# A nanobody against a phage tail assembly protein

The target was a phage tail assembly protein from Paracoccaceae, possibly a single domain of it.

Target sequence: MAQVLLSRPILRGKTEIAALTLREPGAGEMRGLKLFDILQMDVSALIRLIPRISDPGLSEAEVAGLGPADIAKLGVAVVGFFDGAALTGPDTPTT

Starting nanobody: EVQLVESGGGVVQPGGSLRLSCVASRIDHKLSLVAWYRQTPGNQRDWLATIILSILKTYADSVKGRFTVSRDNAKNTVYLQMNSLRPEDTALYYCRDELSDYWGQGTLVTVSS

Here is the predicted structure of the unmutated complex.
């Protein structure tokens, strides 16, 4: 997981969301998205992915309304989930 | 609650080297954007270096060419390699998760002449 402190809180009426927790996405949560786009921090891919892995859950409209610093932070957090898996290669084979 | 934990501090002579490590207290906490700072008594914390993922590294002018930040993704660990140490590098060294603003407790580096 990754915790992200927003520079500009998201407003929901009288409620403010100032921080998010993102979980590592499963393959099902990335369905319809290209991994290459996610790894390049394609903003359209992030807007679709982040709502499915955030706590509190966000809408695509809320993610689309983020400022550049906040969407960049979330992009770094998302790509960070791939670094360990991609660089470590396969685990010890199962027998 | 997540905290960062620094290690690798110690006493070293001028011209020596140390490698500091930074890990998260929870095994599931990904360290993707980490910075190193140092602090001397009575002063604010000075930024030293930042690493984004494993690829983008930036340094303060005071340590450029002597300090190197790196990341081991398999261990979820960030390192600060400190070479050519000087007495003015004596300080308490901290890592910080720049995504969440979590700090470590610090590790002491003493460079004695």
């Amino acid at each position: 997981m990754a915790q992200v402190l927003l520079s500009r809180p998201i407003l929901r009426g009288k409620t403010e969301i100032a921080a998010l927790t993102l979980r590592e996405p499963g393959a099902g949560e990335m369905r319809g998205l290209k991994l290459f786009d996610i790894l390049q921090m394609d903003v359209s891919a992030l807007i679709r992915l982040i709502p499915r892995i955030s706590d509190p859950g966000l809408s695509e409209a809320e993610v689309a309304g983020l400022g550049p610093a906040d969407i960049a932070k979330l992009g770094v957090a998302v790509v960070g989930f791939f670094d360990g898996a991609a660089l470590t290669g396969p685990d010890t084979p199962t027998t | 609650e997540v905290q960062l934990v620094e290690s690798g501090g110690g006493v070293v002579q001028p011209g020596g080297s140390l490698r500091l490590s930074c890990v998260a207290s929870r095994i599931d906490h990904k360290l993707s954007l980490v910075a190193w700072y140092r602090q001397t008594p009575g002063n604010q914390r000075d930024w030293l270096a930042t690493i984004i993922l494993s690829i983008l590294k930036t340094y303060a002018d005071s340590v450029k060419g002597r300090f190197t930040v790196s990341r081991d993704n398999a261990k979820n660990t960030v390192y600060l390699q400190m070479n050519s140490l000087r007495p003015e590098d004596t300080a308490l060294y901290y890592c910080r998760d720049e995504l969440s603003d979590y700090w470590g407790q610090g590790t002491l580096v003493t460079v004695s002449s």

The site paired the target's N-terminal segment, Met1 to Leu5, with a largely nonpolar helix face running from Lys73 to Phe81 and the loop residue Asp83 beyond it. The nanobody's CDR1 met the N-terminus, CDR2 lay against the helix, and CDR3 touched both. Numbering is sequential along each chain and follows no antibody scheme.

Every structure, and every gain, loss or tie in affinity, was computed rather than measured. Each variant was made from and compared with the best design so far, called the template.

## H29Y/L53I

In the binder, His29 of CDR1 only grazed target Met1 and Gln3, while Leu53 of CDR2 packed on target Val76 and Val79. Predicted affinity rose sharply, and this variant became the template.

Tyr29 lay against target Met1, Ala2 and Gln3 and hydrogen-bonded to the Gln3 backbone, and binder Arg26 now reached Met1. Ile53 kept Val79 but exchanged Val76 for target Leu87. The tyrosine's longer reach was a plausible source of the gain, although the mutations were not separated.

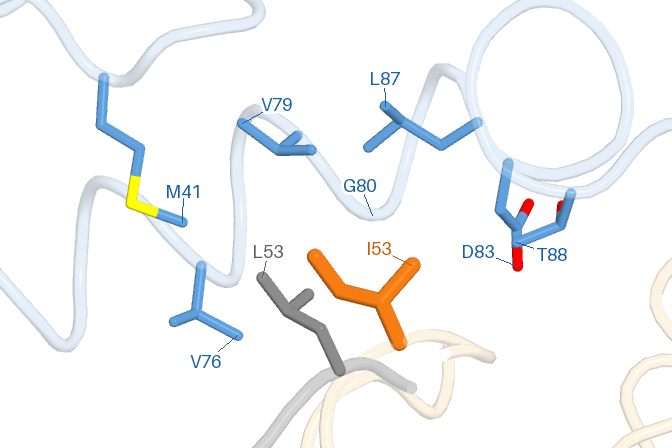
L53I near target Val76, Val79 and Leu87, with the old side chain gray, the new one orange and target residues blue. Throughout, dashed lines are the polar contacts of just the one model drawn; the text counts only contacts that most of the models share.

## L33V/S54T

Binder Leu33 brushed target Val76, and Ser54 had no lasting contact. The pair was predicted to bind far worse, and no reliable complex emerged. Both replacements branch at the β-carbon and might have strained their loops, but the sparse original contacts offered no explanation.

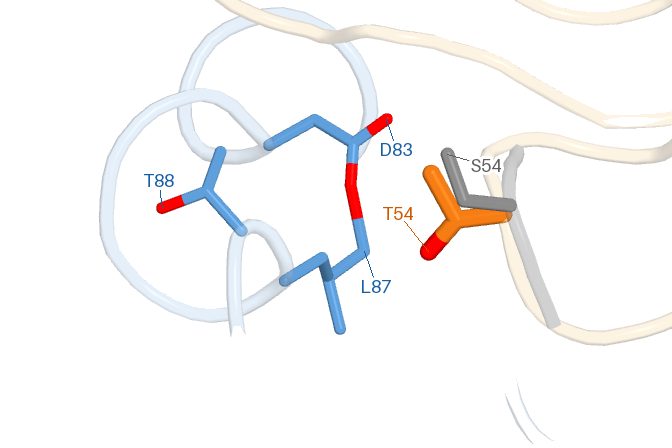
S54T near target Asp83, Leu87 and Thr88.

## Y29N/S100T

Binder Tyr29 covered target Met1 to Gln3, and Ser100 of CDR3 rested on Gln3. The predicted effect was strongly negative, leaving the binding geometry uncertain. Asparagine probably could not replace the ring's broad surface, and threonine's extra methyl group may have crowded the target strand.

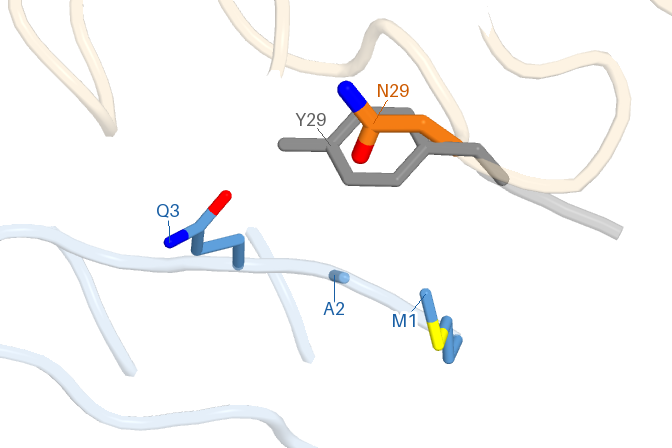
Y29N beside target Met1, Ala2 and Gln3.

## I52W/I53L/D97N

Binder Ile52 packed on target Val76, Ile53 on Val79 and Leu87, and Asp97 made only glancing contact with Gln3. Predicted affinity fell steeply, and the nanobody could not be placed with confidence. Leucine had already been accommodated at 53, so the bulky Trp52 or the lost charge at 97 was the likelier cause.

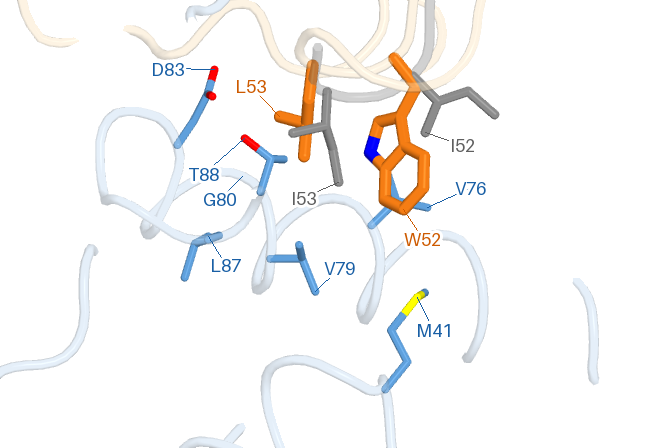
I53L and I52W near target Val76, Val79 and Leu87.

## D28W/S32W

Binder Asp28 shared a backbone hydrogen bond with target Met1, and Ser32 skimmed Val76, Ala77 and Gly80. These mutations were predicted to destabilize the complex.

Trp28 kept the bond and packed on Met1, while Trp32 spread over target Ala77, Gly80, Phe81 and Asp83. However, binder Tyr29 lost its hydrogen bond, Arg26 left Met1 and Lys30 left Gly80. The large rings apparently gained contact at their neighbors' expense.

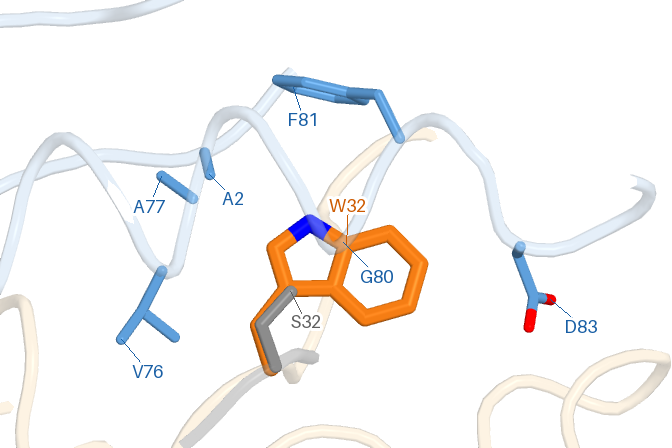
S32W near target Ala77, Gly80, Phe81 and Asp83.

## Y29H/K30S/S32Y

Binder Tyr29 held the target's N-terminus, Lys30 joined Met1 backbone to backbone and packed on Gly80 and Phe81, and Ser32 lay lightly against the helix. The variant was predicted to bind worse.

Tyr32 packed on target Ala2, Gly80 and Phe81 and hydrogen-bonded to the Gly80 backbone. Yet His29 scarcely reached Gln3, Ser30 kept only a hydrogen bond to Met1, and binder Arg26 lost Met1. The new ring seemed unable to make up for the shorter side chains at 29 and 30.

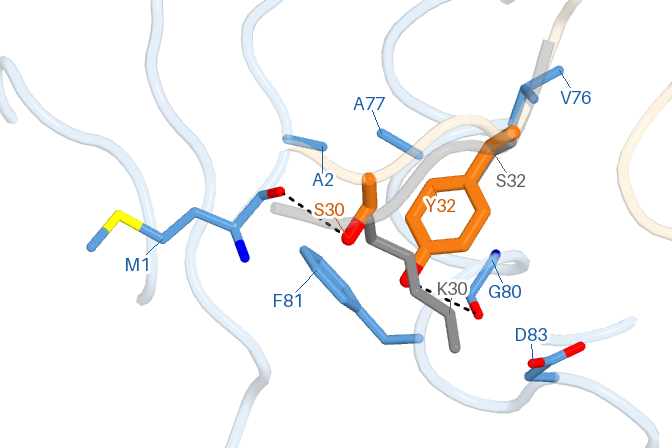
S32Y and K30S near target Met1, Ala2, Gly80 and Phe81.

## E98M/L99R

Binder Glu98 barely met target Lys73. Leu99 formed a backbone hydrogen bond with target Leu5 and packed on Lys73, Val76 and Ala77. A large drop in predicted affinity followed, with no dependable model of the complex. Removing an acid and adding a base near Lys73 was probably unfavorable, as was putting a charge on this nonpolar patch.

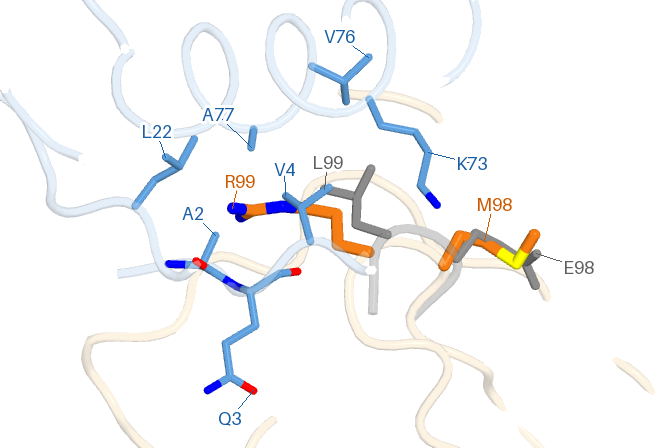
L99R and E98M, laid onto the template's pose, near target Val4, Lys73, Val76 and Ala77.

## L33Y/I53L

Binder Leu33 fell just short of packing on target Val76, while Ile53 touched Val79 and Leu87. The pair was predicted to stabilize the complex, and both mutations were carried forward.

Tyr33 packed on Val76, and the restored Leu53 again spanned Val76 and Val79. Closer nonpolar cover of Val76 may have explained the gain, though neither mutation could be credited alone.

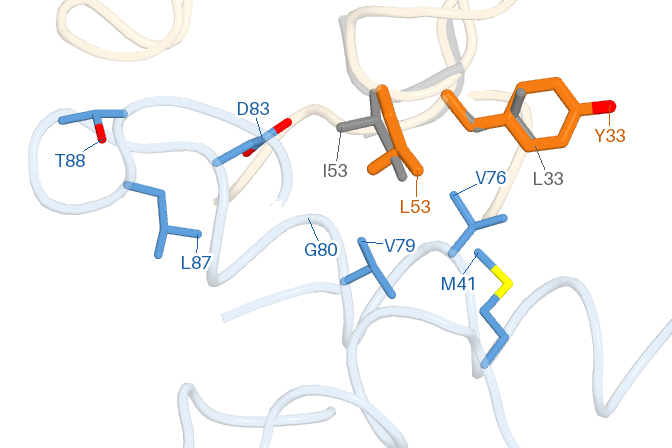
I53L and L33Y near target Val76, Val79 and Leu87.

## L53W/L99W

Binder Leu53 sat on target Val76 and Val79, while Leu99 packed on Lys73 and Ala77 and bonded to the Leu5 backbone. Predicted affinity fell, and the nanobody adopted a different pose.

Trp53 hydrogen-bonded to the target's Val76 backbone and stretched from Val79 to Ala86. Trp99 touched target Val4, Lys73 and Val76, trading the Leu5 bond for one to Lys73. The indoles probably did not fit the original arrangement.

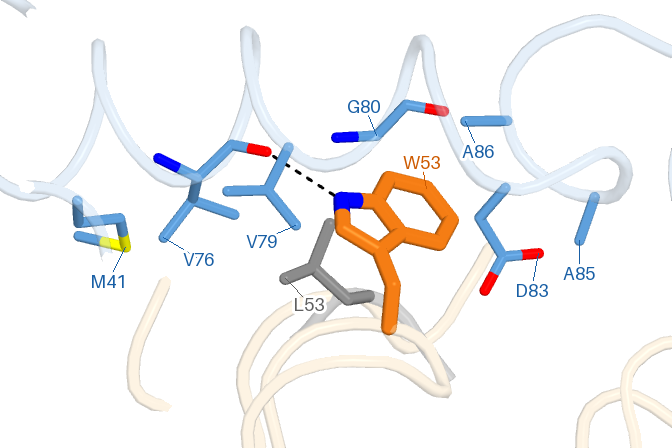
L53W near target Val76, Val79, Asp83 and Ala86.

## D28I/I52L/D101E

Binder Asp28 bonded to the target's Met1 backbone, Ile52 packed on Val76, and Asp101 on Leu5. The predicted effect was neutral, so the template stayed.

Each replacement preserved its contact, and Ile28 also packed on Met1. Binder Leu99 gained interactions with target Lys73 and Val76, and Ser100 a backbone bond with Gln3, whereas Arg26 lost Met1 and Tyr33 lost Val76. These changes may have offset one another.

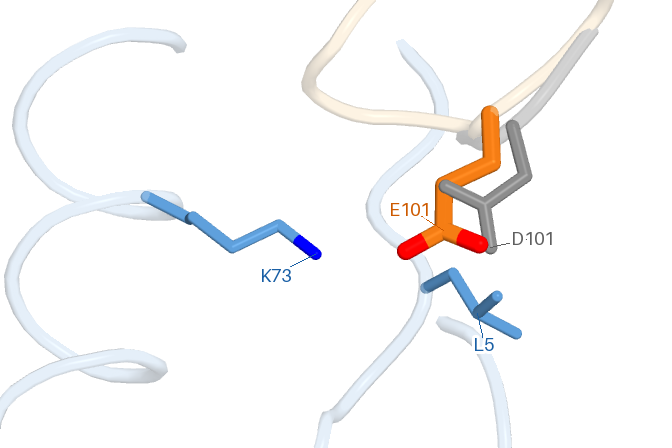
D101E near target Leu5 and Lys73.

## S32A/S100Y

Binder Ser32 was in marginal contact with target Val76 and Gly80, and Ser100 lay on Gln3. This variant was predicted to bind much worse and yielded no trustworthy pose. As with threonine earlier, a larger residue at 100 may have lacked room beside the strand, though losing the Ser32 hydroxyl could also have mattered.

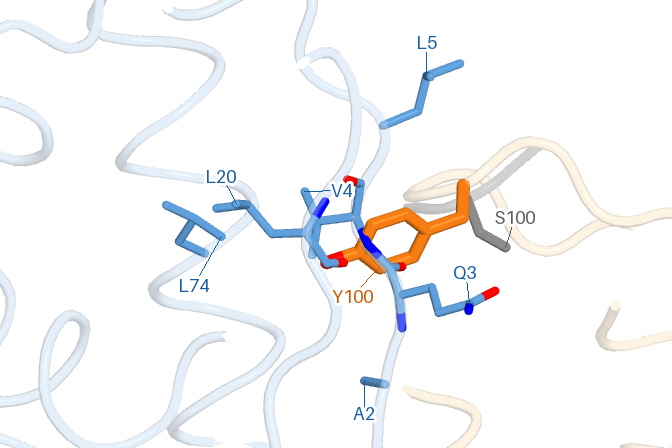
S100Y, laid onto the template's pose, near target Gln3, Val4 and Leu5.

## D28R/S54Q/S100F

Binder Asp28 made its backbone bond with target Met1, Ser54 grazed Asp83, and Ser100 touched Gln3. The mutations were predicted to destabilize the complex severely, and its geometry was unresolved. Crowding at 100 again fitted the result, but the charge reversal at 28 and the longer Gln54 could not be excluded.

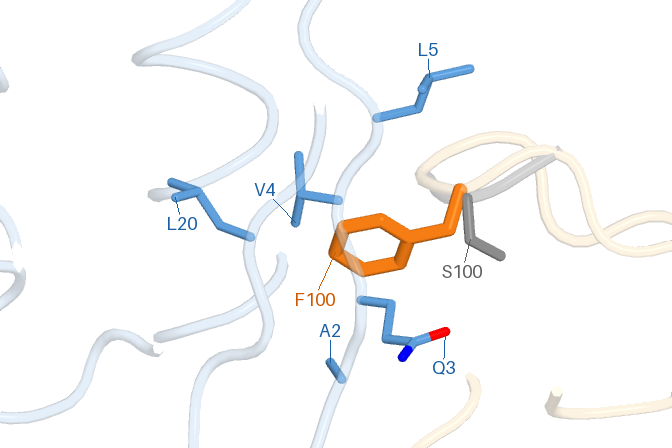
S100F, laid onto the template's pose, near target Gln3, Val4 and Leu5.

## R26M/L56R/K57P

Binder Arg26 packed on target Met1, while Leu56 and Lys57 of CDR2 had no steady partners. Predicted affinity rose, making this the new template.

Met26 still packed on Met1, Arg56 and Pro57 stayed clear of the target, and binder Leu99 gained contact with Val76. An uncharged side chain may have suited Met1 better, or proline may have stiffened CDR2, but the contacts did not settle the matter.

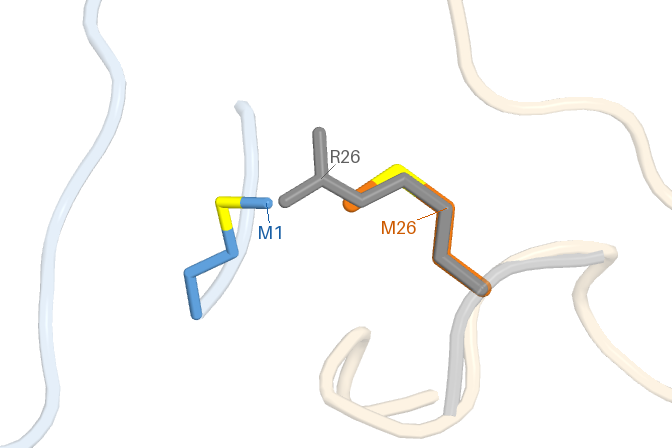
R26M beside target Met1.

## E98K/D101T

Binder Glu98 lay at the edge of target Lys73, and Asp101 packed on Leu5. The predicted effect was negative.

Both contacts persisted, and binder Ser100 even gained a backbone bond with target Gln3, so packing did not account for the loss. Charge might have, since two acids were removed and a lysine added near Lys73.

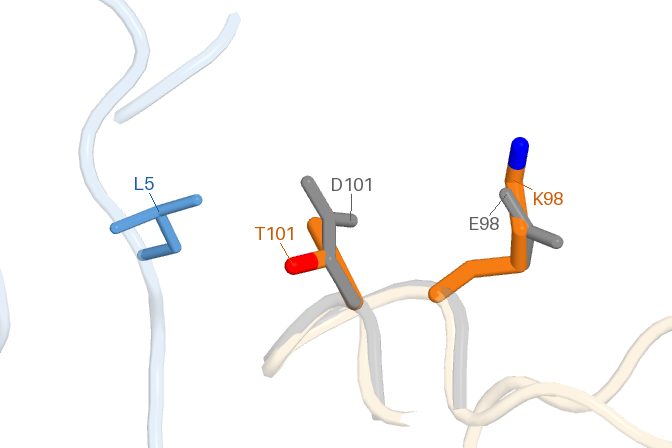
D101T and E98K with target Leu5.

## Y29F/I52F/L53F

Binder Tyr29 packed on target Met1 to Gln3 and bonded to the Gln3 backbone, Ile52 touched Val76, and Leu53 both Val76 and Val79. Predicted affinity fell markedly.

Phe29, lacking the hydroxyl, made no hydrogen bond and touched only Gln3. Phe52 stayed on Val76, Phe53 moved to Val79 and Gly80, and the template's salt bridge between binder Lys30 and target Asp83 disappeared. Both a looser hold on the N-terminus and excess bulk against the helix were plausible causes.

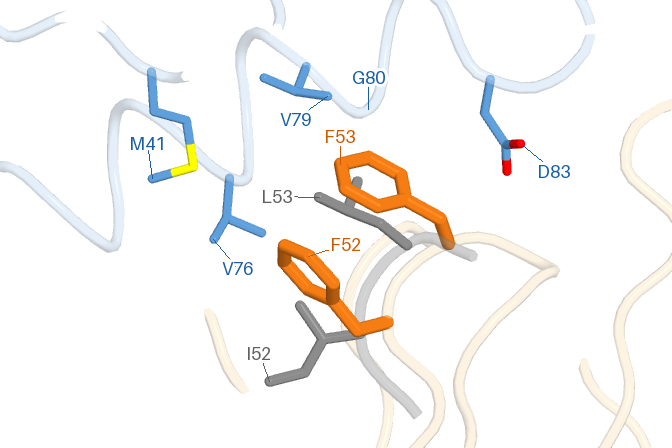
L53F and I52F near target Val76, Val79 and Gly80.

## I52F/L53V

Binder Ile52 and Leu53 together covered target Val76, with Leu53 extending to Val79. The variant was predicted to bind far worse.

Phe52 took over both valines, leaving Val53 against the charged target Asp83. Binder Ser32 replaced Lys30 on Gly80, Arg71 formed a salt bridge with Asp83, and Leu99 bonded to Lys73. Because Tyr29 was retained here, the result suggested that a poor CDR2 fit was costly in itself, despite new polar contacts.

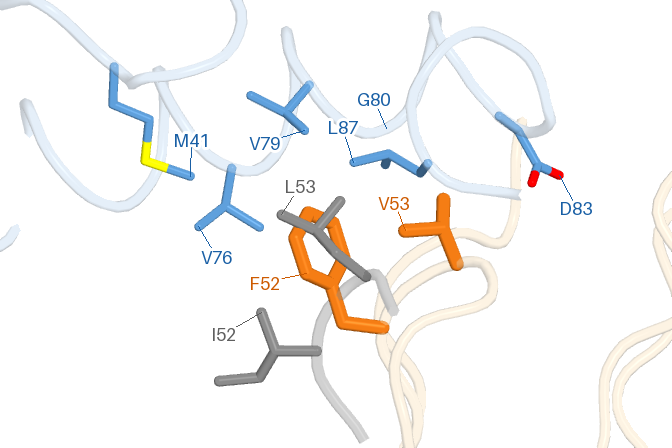
L53V and I52F near target Val76, Val79 and Asp83.

## Y29H/K30P/S32Y

Binder Tyr29 lay along the target's N-terminus, Lys30 linked the Met1 backbone to Gly80, Phe81 and Asp83, and Ser32 brushed Val76 and Gly80. The mutations were predicted to destabilize the complex, and the pose shifted.

His29 touched only Gln3. Pro30, which has no amide hydrogen to donate, packed on Met1 and Ala2 without the backbone bond or salt bridge, and binder Met26 and Asp28 lost their hold on Met1. Tyr32 packed on Ala77 and Gly80 and bonded to the Gly80 backbone, but apparently could not offset the loosened CDR1.

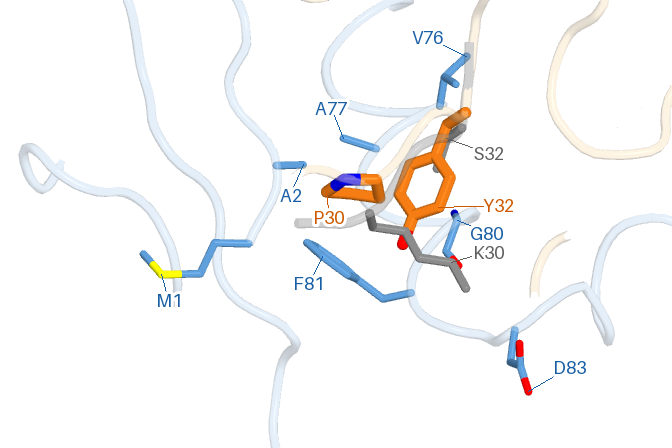
K30P and S32Y near target Met1, Ala2, Gly80 and Asp83.

## The resulting design

The best design carried R26M/H29Y/L33Y/L56R/K57P, with position 53 back at leucine. It was predicted to bind far better than the starting nanobody, through a confidently modelled interface.

Final sequence: EVQLVESGGGVVQPGGSLRLSCVASMIDYKLSYVAWYRQTPGNQRDWLATIILSIRPTYADSVKGRFTVSRDNAKNTVYLQMNSLRPEDTALYYCRDELSDYWGQGTLVTVSS

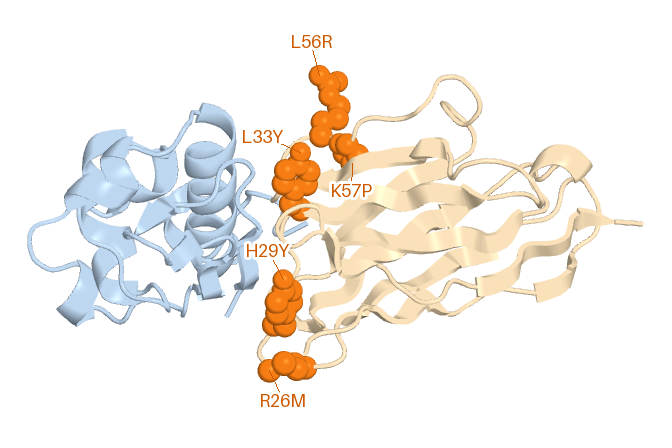
The final complex, with the target pale blue, the binder pale orange and side chains that differ from the start as orange spheres.

## What the target asked of a binder

Since mutations always came in groups, these preferences are inferences. At the target's N-terminus, the predictions favored binder Tyr29 for its ring and hydrogen bond, Met26 beside Met1, and backbone bonds from positions 28 and 30, with Lys30 also reaching Phe81 and Asp83. On target Val76 and Val79, they favored medium aliphatic residues at binder positions 52 and 53, supported by Tyr33. In CDR3, they favored Leu99 bridging strand and helix, a small Ser100 and Tyr102 at target Gln3, and acids at 98 and 101.

The predictions disfavored variants with aromatic rings at binder positions 32, 52, 53 or 99, anything larger than serine at 100, positive charge near target Lys73, or replacements for Tyr29 and Lys30. Added contacts did not raise predicted affinity when they disrupted the hold on the N-terminal segment and helix.